# Substitutions in a minibinder against a Chloroflexota response regulator

The target was a response regulator transcription factor from Chloroflexota, possibly a single domain of it.

Target sequence: MQAARPSKAPREAAMAESPARILVVDDEPAMVGALSALLGEAGHRIVPAYDGREALDRFRAEAPDLVLLDLAMPGLDGAAVCRQLREESDVPIIVVSGERDAAVTVELLDLGADDYVRKPFRGDELLARLRAVLRRRESPAGGAGWTVDRRRHEIAWQGQAIPLTLIEHRLVQRLVEHAGEVVPQAELLAAGWPMERDPDPLWLKPHLVRVRDKLRDAGAPLPEAVRGVGHRIPAEDGQGSPGRNRPATESRPSRH

Starting binder sequence: DDLLDQLEELVENSPDDPMARAAFAAFLKYREEHDDDDSEYRRRSFSFLVKYLQEVQEEERNR

Modelled complex:
């Protein structure tokens, strides 16, 4: 059955986002109020919190679908709140910060934040990032049999966890998030080595070789090189067909 | 008052950014519900928010 792959634009507009319960954490009441109005007009329900302790209490009581977290709060820093939320849950977390240092941004994402918004920000930018994060949570079966657990740095294929190093996890996560699309080599290098200013392209192949071996052992779809462009993990074209990988990959020269 | 005028100006200066309209709506809701003792604290918080949004609009104009 080919459930119509509806146009993303009309379906997204017609079913804009399922309403979500969003915990908004900021120590300024006017900012919480403005964010509540912004997100409420987009159809969401808002749980406010004005400091880190209240954020954790409200999180436990209300079980929100997403946390919007300001890093600069008195009493408990936002990184500590983010860490504790991640210990208790895999809830999506969007961090809001005035920090411009890319290395700090990557470190915050490594703590388990799902996205990052720099102050000052436009409301439409926040809404777009929120939609992207919520859409990933609503993707069926983690995208055709893939499950990505950002909190535990685990990736599974059809319920089977795949033992990946940190670099391998970053590479696979990027490929899986864009299944069916080619991820450019520069983008893979940036994902795998976010702390490096000028990563060496020669680092990529040894890690992808190990990734291919581990994915093969799990029976998962394998990354394909797209000459001169980058790499792609195939998307599933139908419901759970295992033979899809054999015909396409066996016609390729030496990489298989 | 001054906050209302400033928020109206922010909305007029940035019709495509929903954040100014959201801040305005939040302020109106606050005024309707403001009979308690913390009203000065919230008024100061809206003053900070207005300044924040003015900075957003200034950065956009200076691009």
């Amino acid at each position: 059955m080919q459930a119509a792959r509806p146009s993303k634009a009309p379906r997204e507009a017609a079913m804009a986002e399922s309403p979500a319960r969003i915990l908004v954490v900021d120590d300024e009441p006017a900012m919480v109020g403005a964010l509540s109005a912004l997100l409420g007009e987009a159809g969401h329900r808002i749980v406010p919190a004005y400091d880190g302790r209240e954020a954790l209490d409200r999180f436990r009581a209300e079980a929100p679908d997403l946390v919007l977290l300001d890093l600069a709060m008195p009493g408990l820093d936002g990184a500590a709140v983010c860490r504790q939320l991640r210990e208790e849950s895999d809830v999506p977390i969007i961090v809001v910060s005035g920090e411009r240092d890319a290395a700090v941004t990557v470190e915050l994402l490594d703590l388990g934040a799902d996205d990052y918004v720099r102050k000052p920000f436009r409301g439409d930018e926040l809404l777009a990032r929120l939609r992207a994060v919520l859409r990933r949570r609503e993707s069926p079966a983690g995208g055709a049999g893939w499950t990505v657990d950002r909190r535990r740095h685990e990736i599974a294929w059809q319920g089977q966890a795949i033992p990946l190093t940190l670099i391998e996890h970053r590479l696979v996560q990027r490929l899986v998030e864009h299944a069916g699309e080619v991820v450019p080599q520069a983008e893979l290098l940036a994902a795998g080595w976010p702390m490096e200013r000028d990563p060496d392209p020669l680092w990529l192949k040894p890690h992808l070789v190990r990734v291919r071996d581990k994915l093969r052992d799990a029976g998962a779809p394998l990354p394909e090189a797209v000459r001169g462009v980058g790499h792609r993990i195939p998307a599933e074209d139908g419901q759970g067909s295992p033979g899809r990988n054999r015909p396409a990959t066996e016609s390729r020269p030496s990489r298989h | 008052d001054d906050l209302l005028d400033q928020l109206e100006e922010l909305v007029e200066n940035s019709p495509d950014d929903p954040m100014a309209r959201a801040a305005f709506a939040a302020f109106l809701k606050y005024r309707e519900e403001h009979d308690d003792d913390d009203s000065e604290y919230r008024r100061r918080s809206f003053s900070f928010l207005v300044k924040y949004l003015q900075e957003v609009q200034e950065e956009e104009r200076n691009r």

All structures and binding effects were computed rather than measured, and may be mistaken.

## Round 1: methionine in place of Tyr41

The binder's Tyr41, in helix 3, rested against the target's Pro29. With methionine there, predicted binding was about level with the starting design, which remained the reference. Met41 made no lasting contact, suggesting that the ring had contributed little.

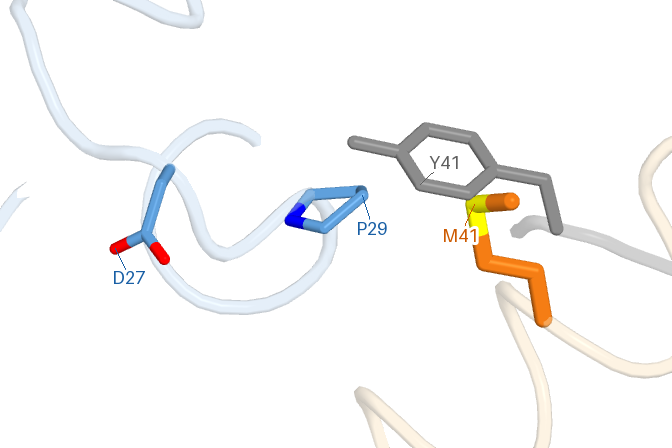
Methionine (orange) in place of Tyr41 (gray), with the target's Asp27 and Pro29 (blue). Throughout, dashed lines are the polar contacts of just the one model drawn; the text counts only contacts that most of the models share.

## Round 2: threonine in place of Ser45

Ser45, in binder helix 3, touched the target's Pro29 and hydrogen-bonded to Glu28 and the Ala30 backbone. Threonine was expected to hurt and was set aside. It kept the backbone bond and leaned on Ala30 but lost Glu28 and Pro29, perhaps because its extra methyl group shifted the hydroxyl.

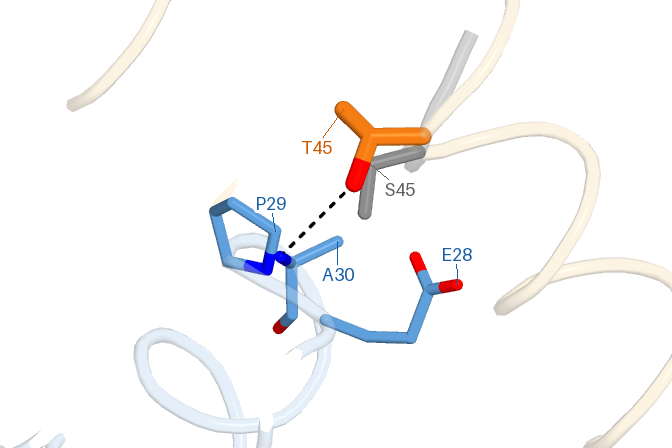
Threonine in place of Ser45, with the target's Glu28, Pro29 and Ala30.

## Round 3: lysine, arginine and tryptophan in place of Asp16, Pro18 and Leu49

The binder's loop residue Asp16 grazed the target's Arg122 and Asp124. Pro18, in helix 2, lay against target Leu38, Gly123 and Asp124, and Leu49, in helix 3, against Ala30 and Met31. The variant was predicted to bind far worse and was dropped.

Lys16 only brushed Arg122, Arg18 traded proline's partners for target Leu127, and Trp49 added Ala34. Binder Ser45 lost its Pro29 contact and Ala30 backbone bond, and Phe46 left Ala30. Larger side chains may have displaced the helices, though no single substitution could be blamed.

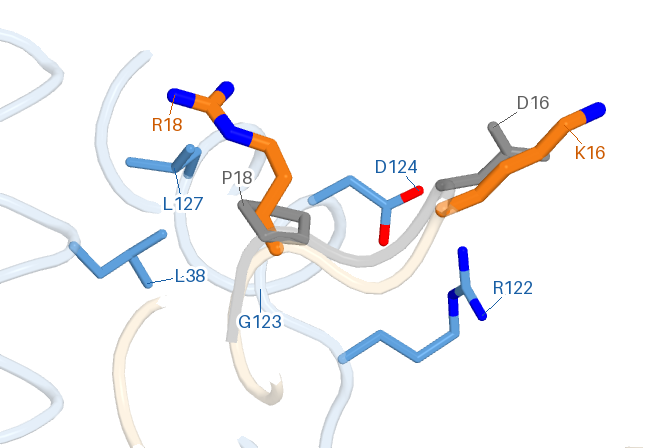
Arginine in place of Pro18 and lysine in place of Asp16, with the target's Leu38, Arg122, Gly123, Asp124 and Leu127.

## Round 4: methionine in place of Ala22

Ala22, in binder helix 2, sat against the target's Ala37 and Leu38. The modelled interface deteriorated sharply with methionine, so alanine stayed. Met22 touched the same partners, leaving the loss unexplained by contacts; the space may suit only a small side chain.

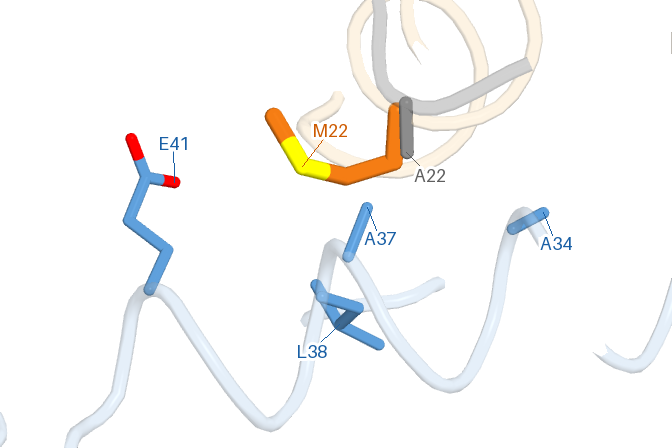
Methionine in place of Ala22, with the target's Ala34, Ala37, Leu38 and Glu41.

## Round 5: alanine, arginine and glutamine in place of Asp16, Ser45 and Leu49

In the reference, Asp16 skimmed target Arg122 and Asp124, Ser45 engaged Glu28 through Ala30, and Leu49 covered Ala30 and Met31. Together the substitutions were expected to hurt greatly, and none was kept. The binder could not be placed reliably, so its new contacts were unknown. Crowding at position 45 and lost hydrophobic surface at 49 were possible causes.

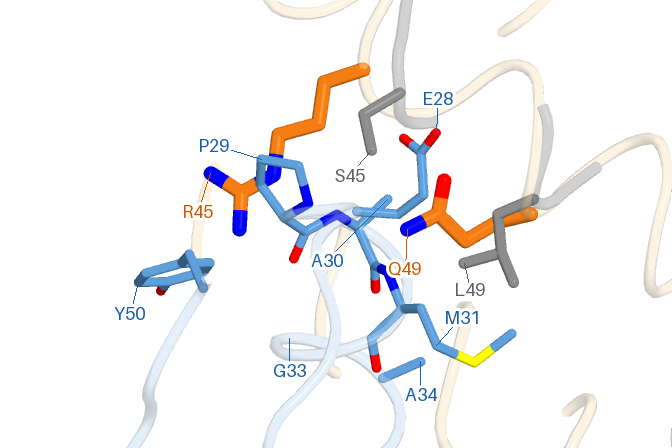
Arginine in place of Ser45 and glutamine in place of Leu49, overlaid on the reference pose, with target residues including Glu28, Pro29, Ala30 and Met31.

## Round 6: valine, phenylalanine and isoleucine in place of Leu49, Val56 and Glu59

Along binder helix 3, Leu49 met the target's Ala30 and Met31, while Val56 and Glu59 met Pro120. Predicted binding was much worse, and the reference stood.

Val49 no longer reached Met31, Phe56 spread to target Phe121 and Arg122, and Ile59 stayed on Pro120. Binder Met19 gained Phe121, while Ser45 lost Pro29. Shortening residue 49 may have left a gap, but its effect was not isolated.

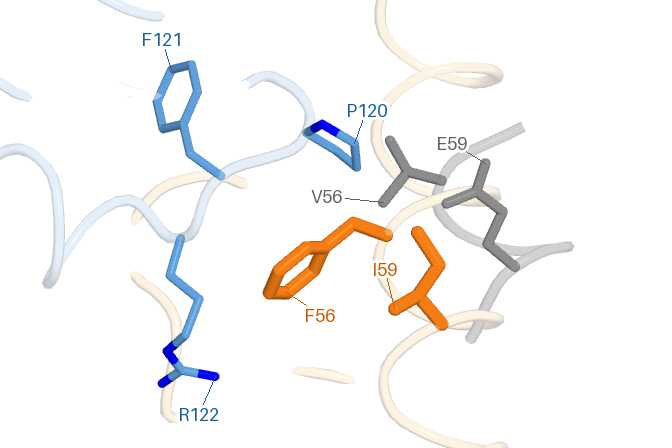
Phenylalanine in place of Val56 and isoleucine in place of Glu59, with the target's Pro120, Phe121 and Arg122.

## Round 7: isoleucine in place of Ser45

This substitution removed the hydroxyl of binder Ser45, the residue bonded to target Glu28 and the Ala30 backbone. The variant was predicted to bind far worse and was discarded.

Ile45 touched only Ala30, without hydrogen bonding. Binder Phe48 gained Ala30 and Met31, but Phe46 lost Ala30, Leu49 lost Met31 and Tyr52 lost Lys119. A branched, nonpolar group here probably unsettled much of helix 3.

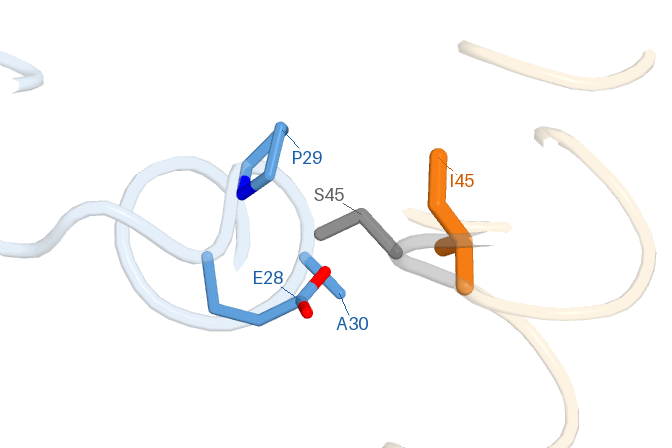
Isoleucine in place of Ser45, with the target's Glu28, Pro29 and Ala30.

## Round 8: phenylalanine in place of Tyr41

The binder's Tyr41, lying on target Pro29, gave up its hydroxyl. The modelled interface was essentially unchanged, and tyrosine was retained. Phe41 still met Pro29, so the hydroxyl appeared dispensable.

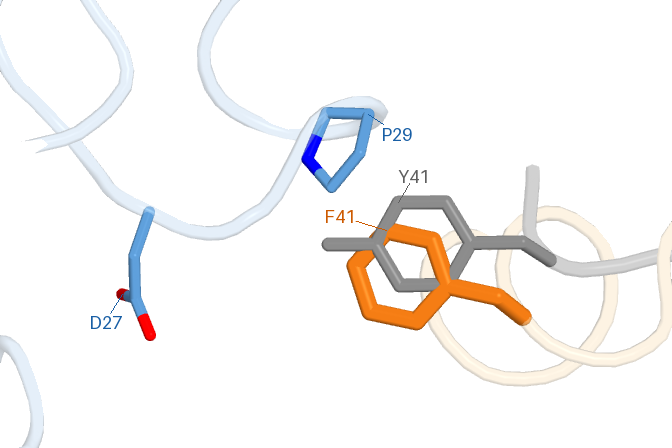
Phenylalanine in place of Tyr41, with the target's Asp27 and Pro29.

## Round 9: leucine in place of Ala23

Ala23, in binder helix 2, made only glancing contact with target Ala34. Leucine was expected to hurt severely and was not adopted. No dependable binding arrangement emerged, so the cause was uncertain; there may have been too little room for leucine.

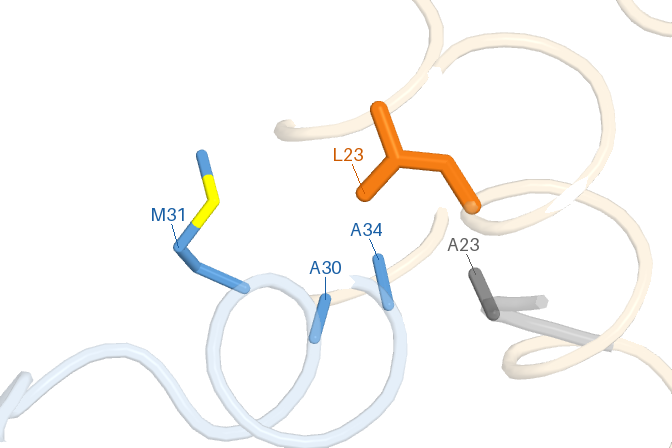
Leucine in place of Ala23, with the target's Ala30, Met31 and Ala34.

## Round 10: tyrosine in place of Ser45

A large phenolic side chain replaced the binder serine that engaged target Glu28, Pro29 and Ala30. The modelled interface deteriorated, and serine stayed.

Tyr45 lay on Pro29 and Ala30 without serine's hydrogen bonds, while binder Tyr41 lost Pro29 and Phe46 lost Ala30. New contacts from binder Asp16, Met19 and Phe48 to target Arg122, Phe121 and Met31, respectively, did not compensate. The hydroxyl was probably held too far out to serve as serine's had.

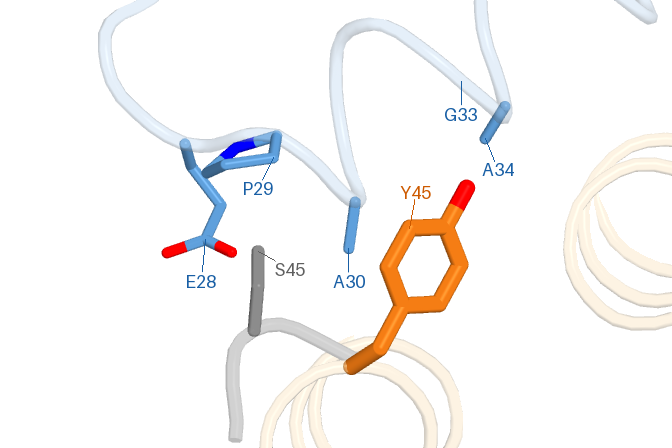
Tyrosine in place of Ser45, with the target's Glu28, Pro29, Ala30, Gly33 and Ala34.

## Round 11: tryptophan, phenylalanine and glutamine in place of Met19, Tyr41 and Glu60

Met19, in binder helix 2, touched target Leu35. In helix 3, Tyr41 touched Pro29 and Glu60 formed a salt bridge with Arg122. The combination was predicted to bind worse and went no further.

Trp19 reached target Met31, Ala34, Leu35, Leu38 and Phe121 through Gly123, and hydrogen-bonded to the Phe121 backbone. Phe41 kept Pro29, Gln60 touched Arg122 without a salt bridge, and binder Pro18 lost Asp124. The missing charge or the indole's bulk may have outweighed the broader contact.

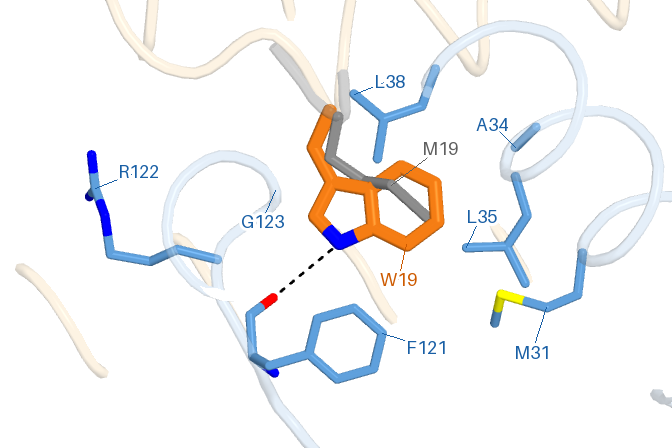
Tryptophan in place of Met19, with target residues including Met31, Ala34, Leu35, Leu38 and Phe121.

## Round 12: lysine in place of Phe48

Phe48, in binder helix 3, scarcely reached the target's Glu28. With lysine the design was predicted to bind better, and it became the reference. Lys48 lay along Glu28 and formed a salt bridge with it. A flexible, positively charged side chain probably complemented this carboxylate as a nonpolar ring could not.

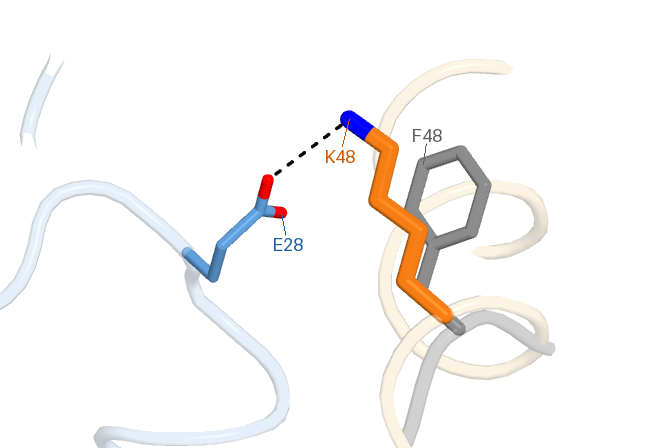
Lysine in place of Phe48, with the target's Glu28.

## Round 13: glutamine in place of Leu28

The binder's Leu28, in helix 2, had no persistent contact with the target. Glutamine was expected to make little difference, and the Lys48 reference stood. Gln28 also stayed clear of the target, which probably explained the indifference.

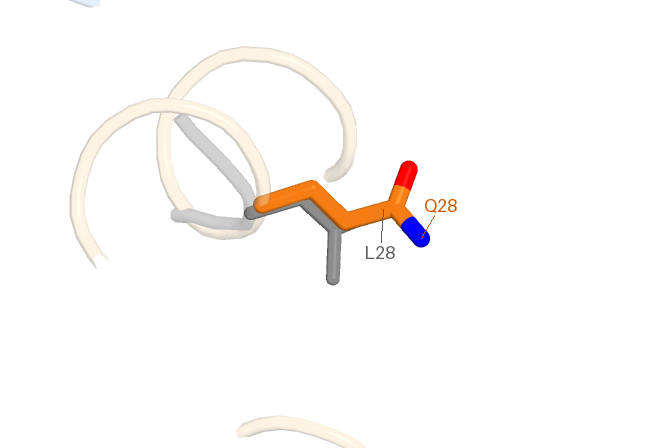
Glutamine in place of Leu28, with no target residue near enough to show.

## Round 14: aspartate in place of Glu60

Binder Glu60 lay against target Arg122 and paired with its charge. Predicted binding held steady with aspartate, and glutamate was retained. The shorter Asp60 kept the salt bridge but not the packing, suggesting that side-chain length mattered little here.

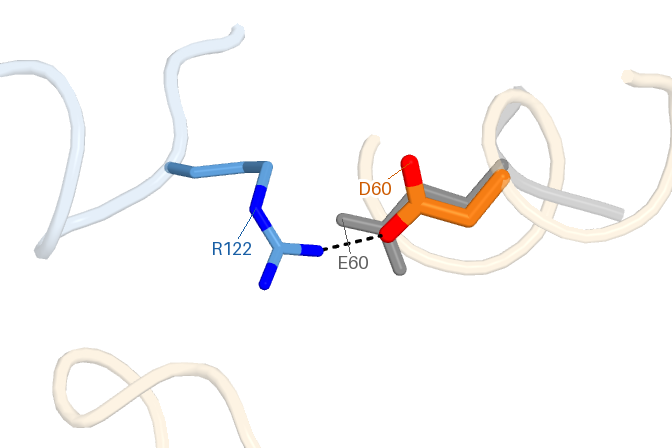
Aspartate in place of Glu60, with the target's Arg122.

## Round 15: asparagine, leucine and phenylalanine in place of Asp17, Met19 and Tyr52

The binder's loop residue Asp17 touched target Arg122 and hydrogen-bonded to the Gly123 backbone, close to the similarly charged Asp124. Met19 touched target Leu35. Tyr52, in helix 3, lay among target Met31, Lys119, Pro120 and Phe121, bonding to the Phe121 backbone. The modelled interface improved, and all three substitutions joined Lys48 in the reference.

Asn17 preserved aspartate's contacts without its charge. Leu19 exchanged Leu35 for Ala34 and Phe121, and Phe52 kept the ring's neighbours while giving up the hydrogen bond. Relief of repulsion from Asp124 was a plausible reason, as was a better hydrophobic fit, but the contributions could not be separated.

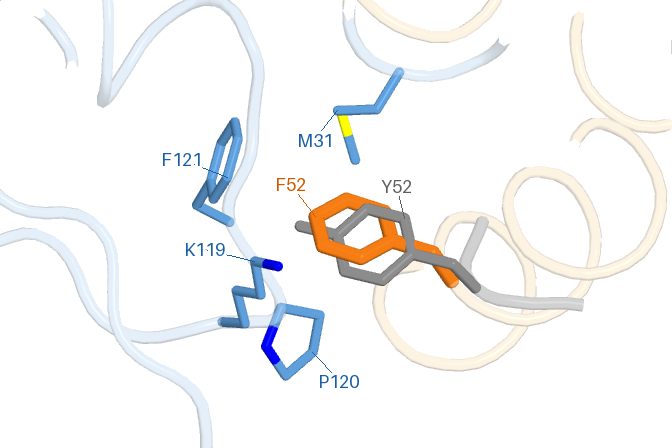
Phenylalanine in place of Tyr52, with the target's Met31, Lys119, Pro120 and Phe121.

## Round 16: asparagine, lysine and aspartate in place of Asp16, Arg42 and Glu55

In the new reference, the backbone of Asp16 hydrogen-bonded to target Arg122. In helix 3, Arg42 grazed target Pro29 and Glu55 touched Pro120. The variant was predicted to bind about equally well and was not carried forward. Each new residue reproduced its predecessor's contact, as seemed reasonable for conservative changes and a bond made through the backbone.

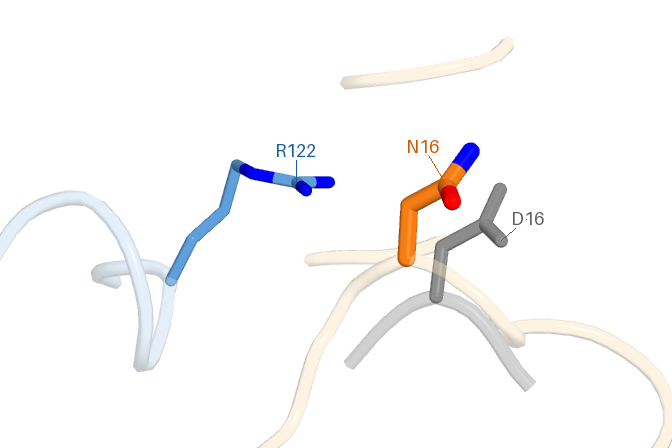
Asparagine in place of Asp16, with the target's Arg122.

## Round 17: tryptophan in place of Phe52

The binder's Phe52 spanned target Met31, Lys119, Pro120 and Phe121. Tryptophan was expected to hurt, so phenylalanine stayed. Trp52 kept Lys119 through Phe121 but lost Met31, suggesting that the larger ring could not settle against both sides of the site.

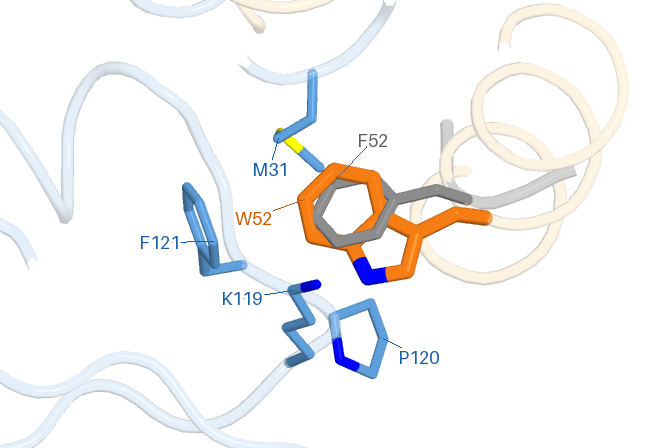
Tryptophan in place of Phe52, with the target's Met31, Lys119, Pro120 and Phe121.

## The final design

The best design was the reference from round 15, predicted to bind far better than the start. It carried asparagine in place of Asp17, leucine in place of Met19, lysine in place of Phe48 and phenylalanine in place of Tyr52.

Final binder sequence: DDLLDQLEELVENSPDNPLARAAFAAFLKYREEHDDDDSEYRRRSFSKLVKFLQEVQEEERNR

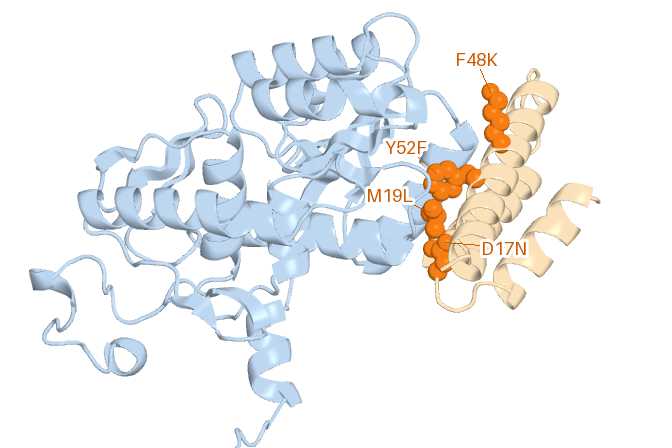
The final complex, with the target pale blue, the binder pale orange and the side chains that differ from the start as orange spheres.

## What the predictions favored

Around the target's Glu28, Pro29 and Ala30, the predictions favored precise polar partners: a small, hydrogen-bonding serine at binder position 45 and a positive lysine at 48, the only substitution shown to help on its own in the models. Near target Arg122 and Asp124, the preferred design had neutral asparagine at 17 and an acidic residue at 60, where glutamate and aspartate served alike.

On the largely nonpolar surface formed by target Met31, Ala34, Leu38, Pro120 and Phe121, they favored proline at binder position 18, leucine at 19 and 49, and phenylalanine at 52, although most of that evidence came from combined substitutions. Alanine was preferred at 22 and 23. Binder positions 16, 28, 41, 42 and 55 tolerated some change.

Above all, the predictions argued against added bulk where the helices met the target: methionine at 22, leucine at 23, threonine, isoleucine or tyrosine at 45, and tryptophan at 52. Matching charge and size served the modelled interface better than simply touching more of the target.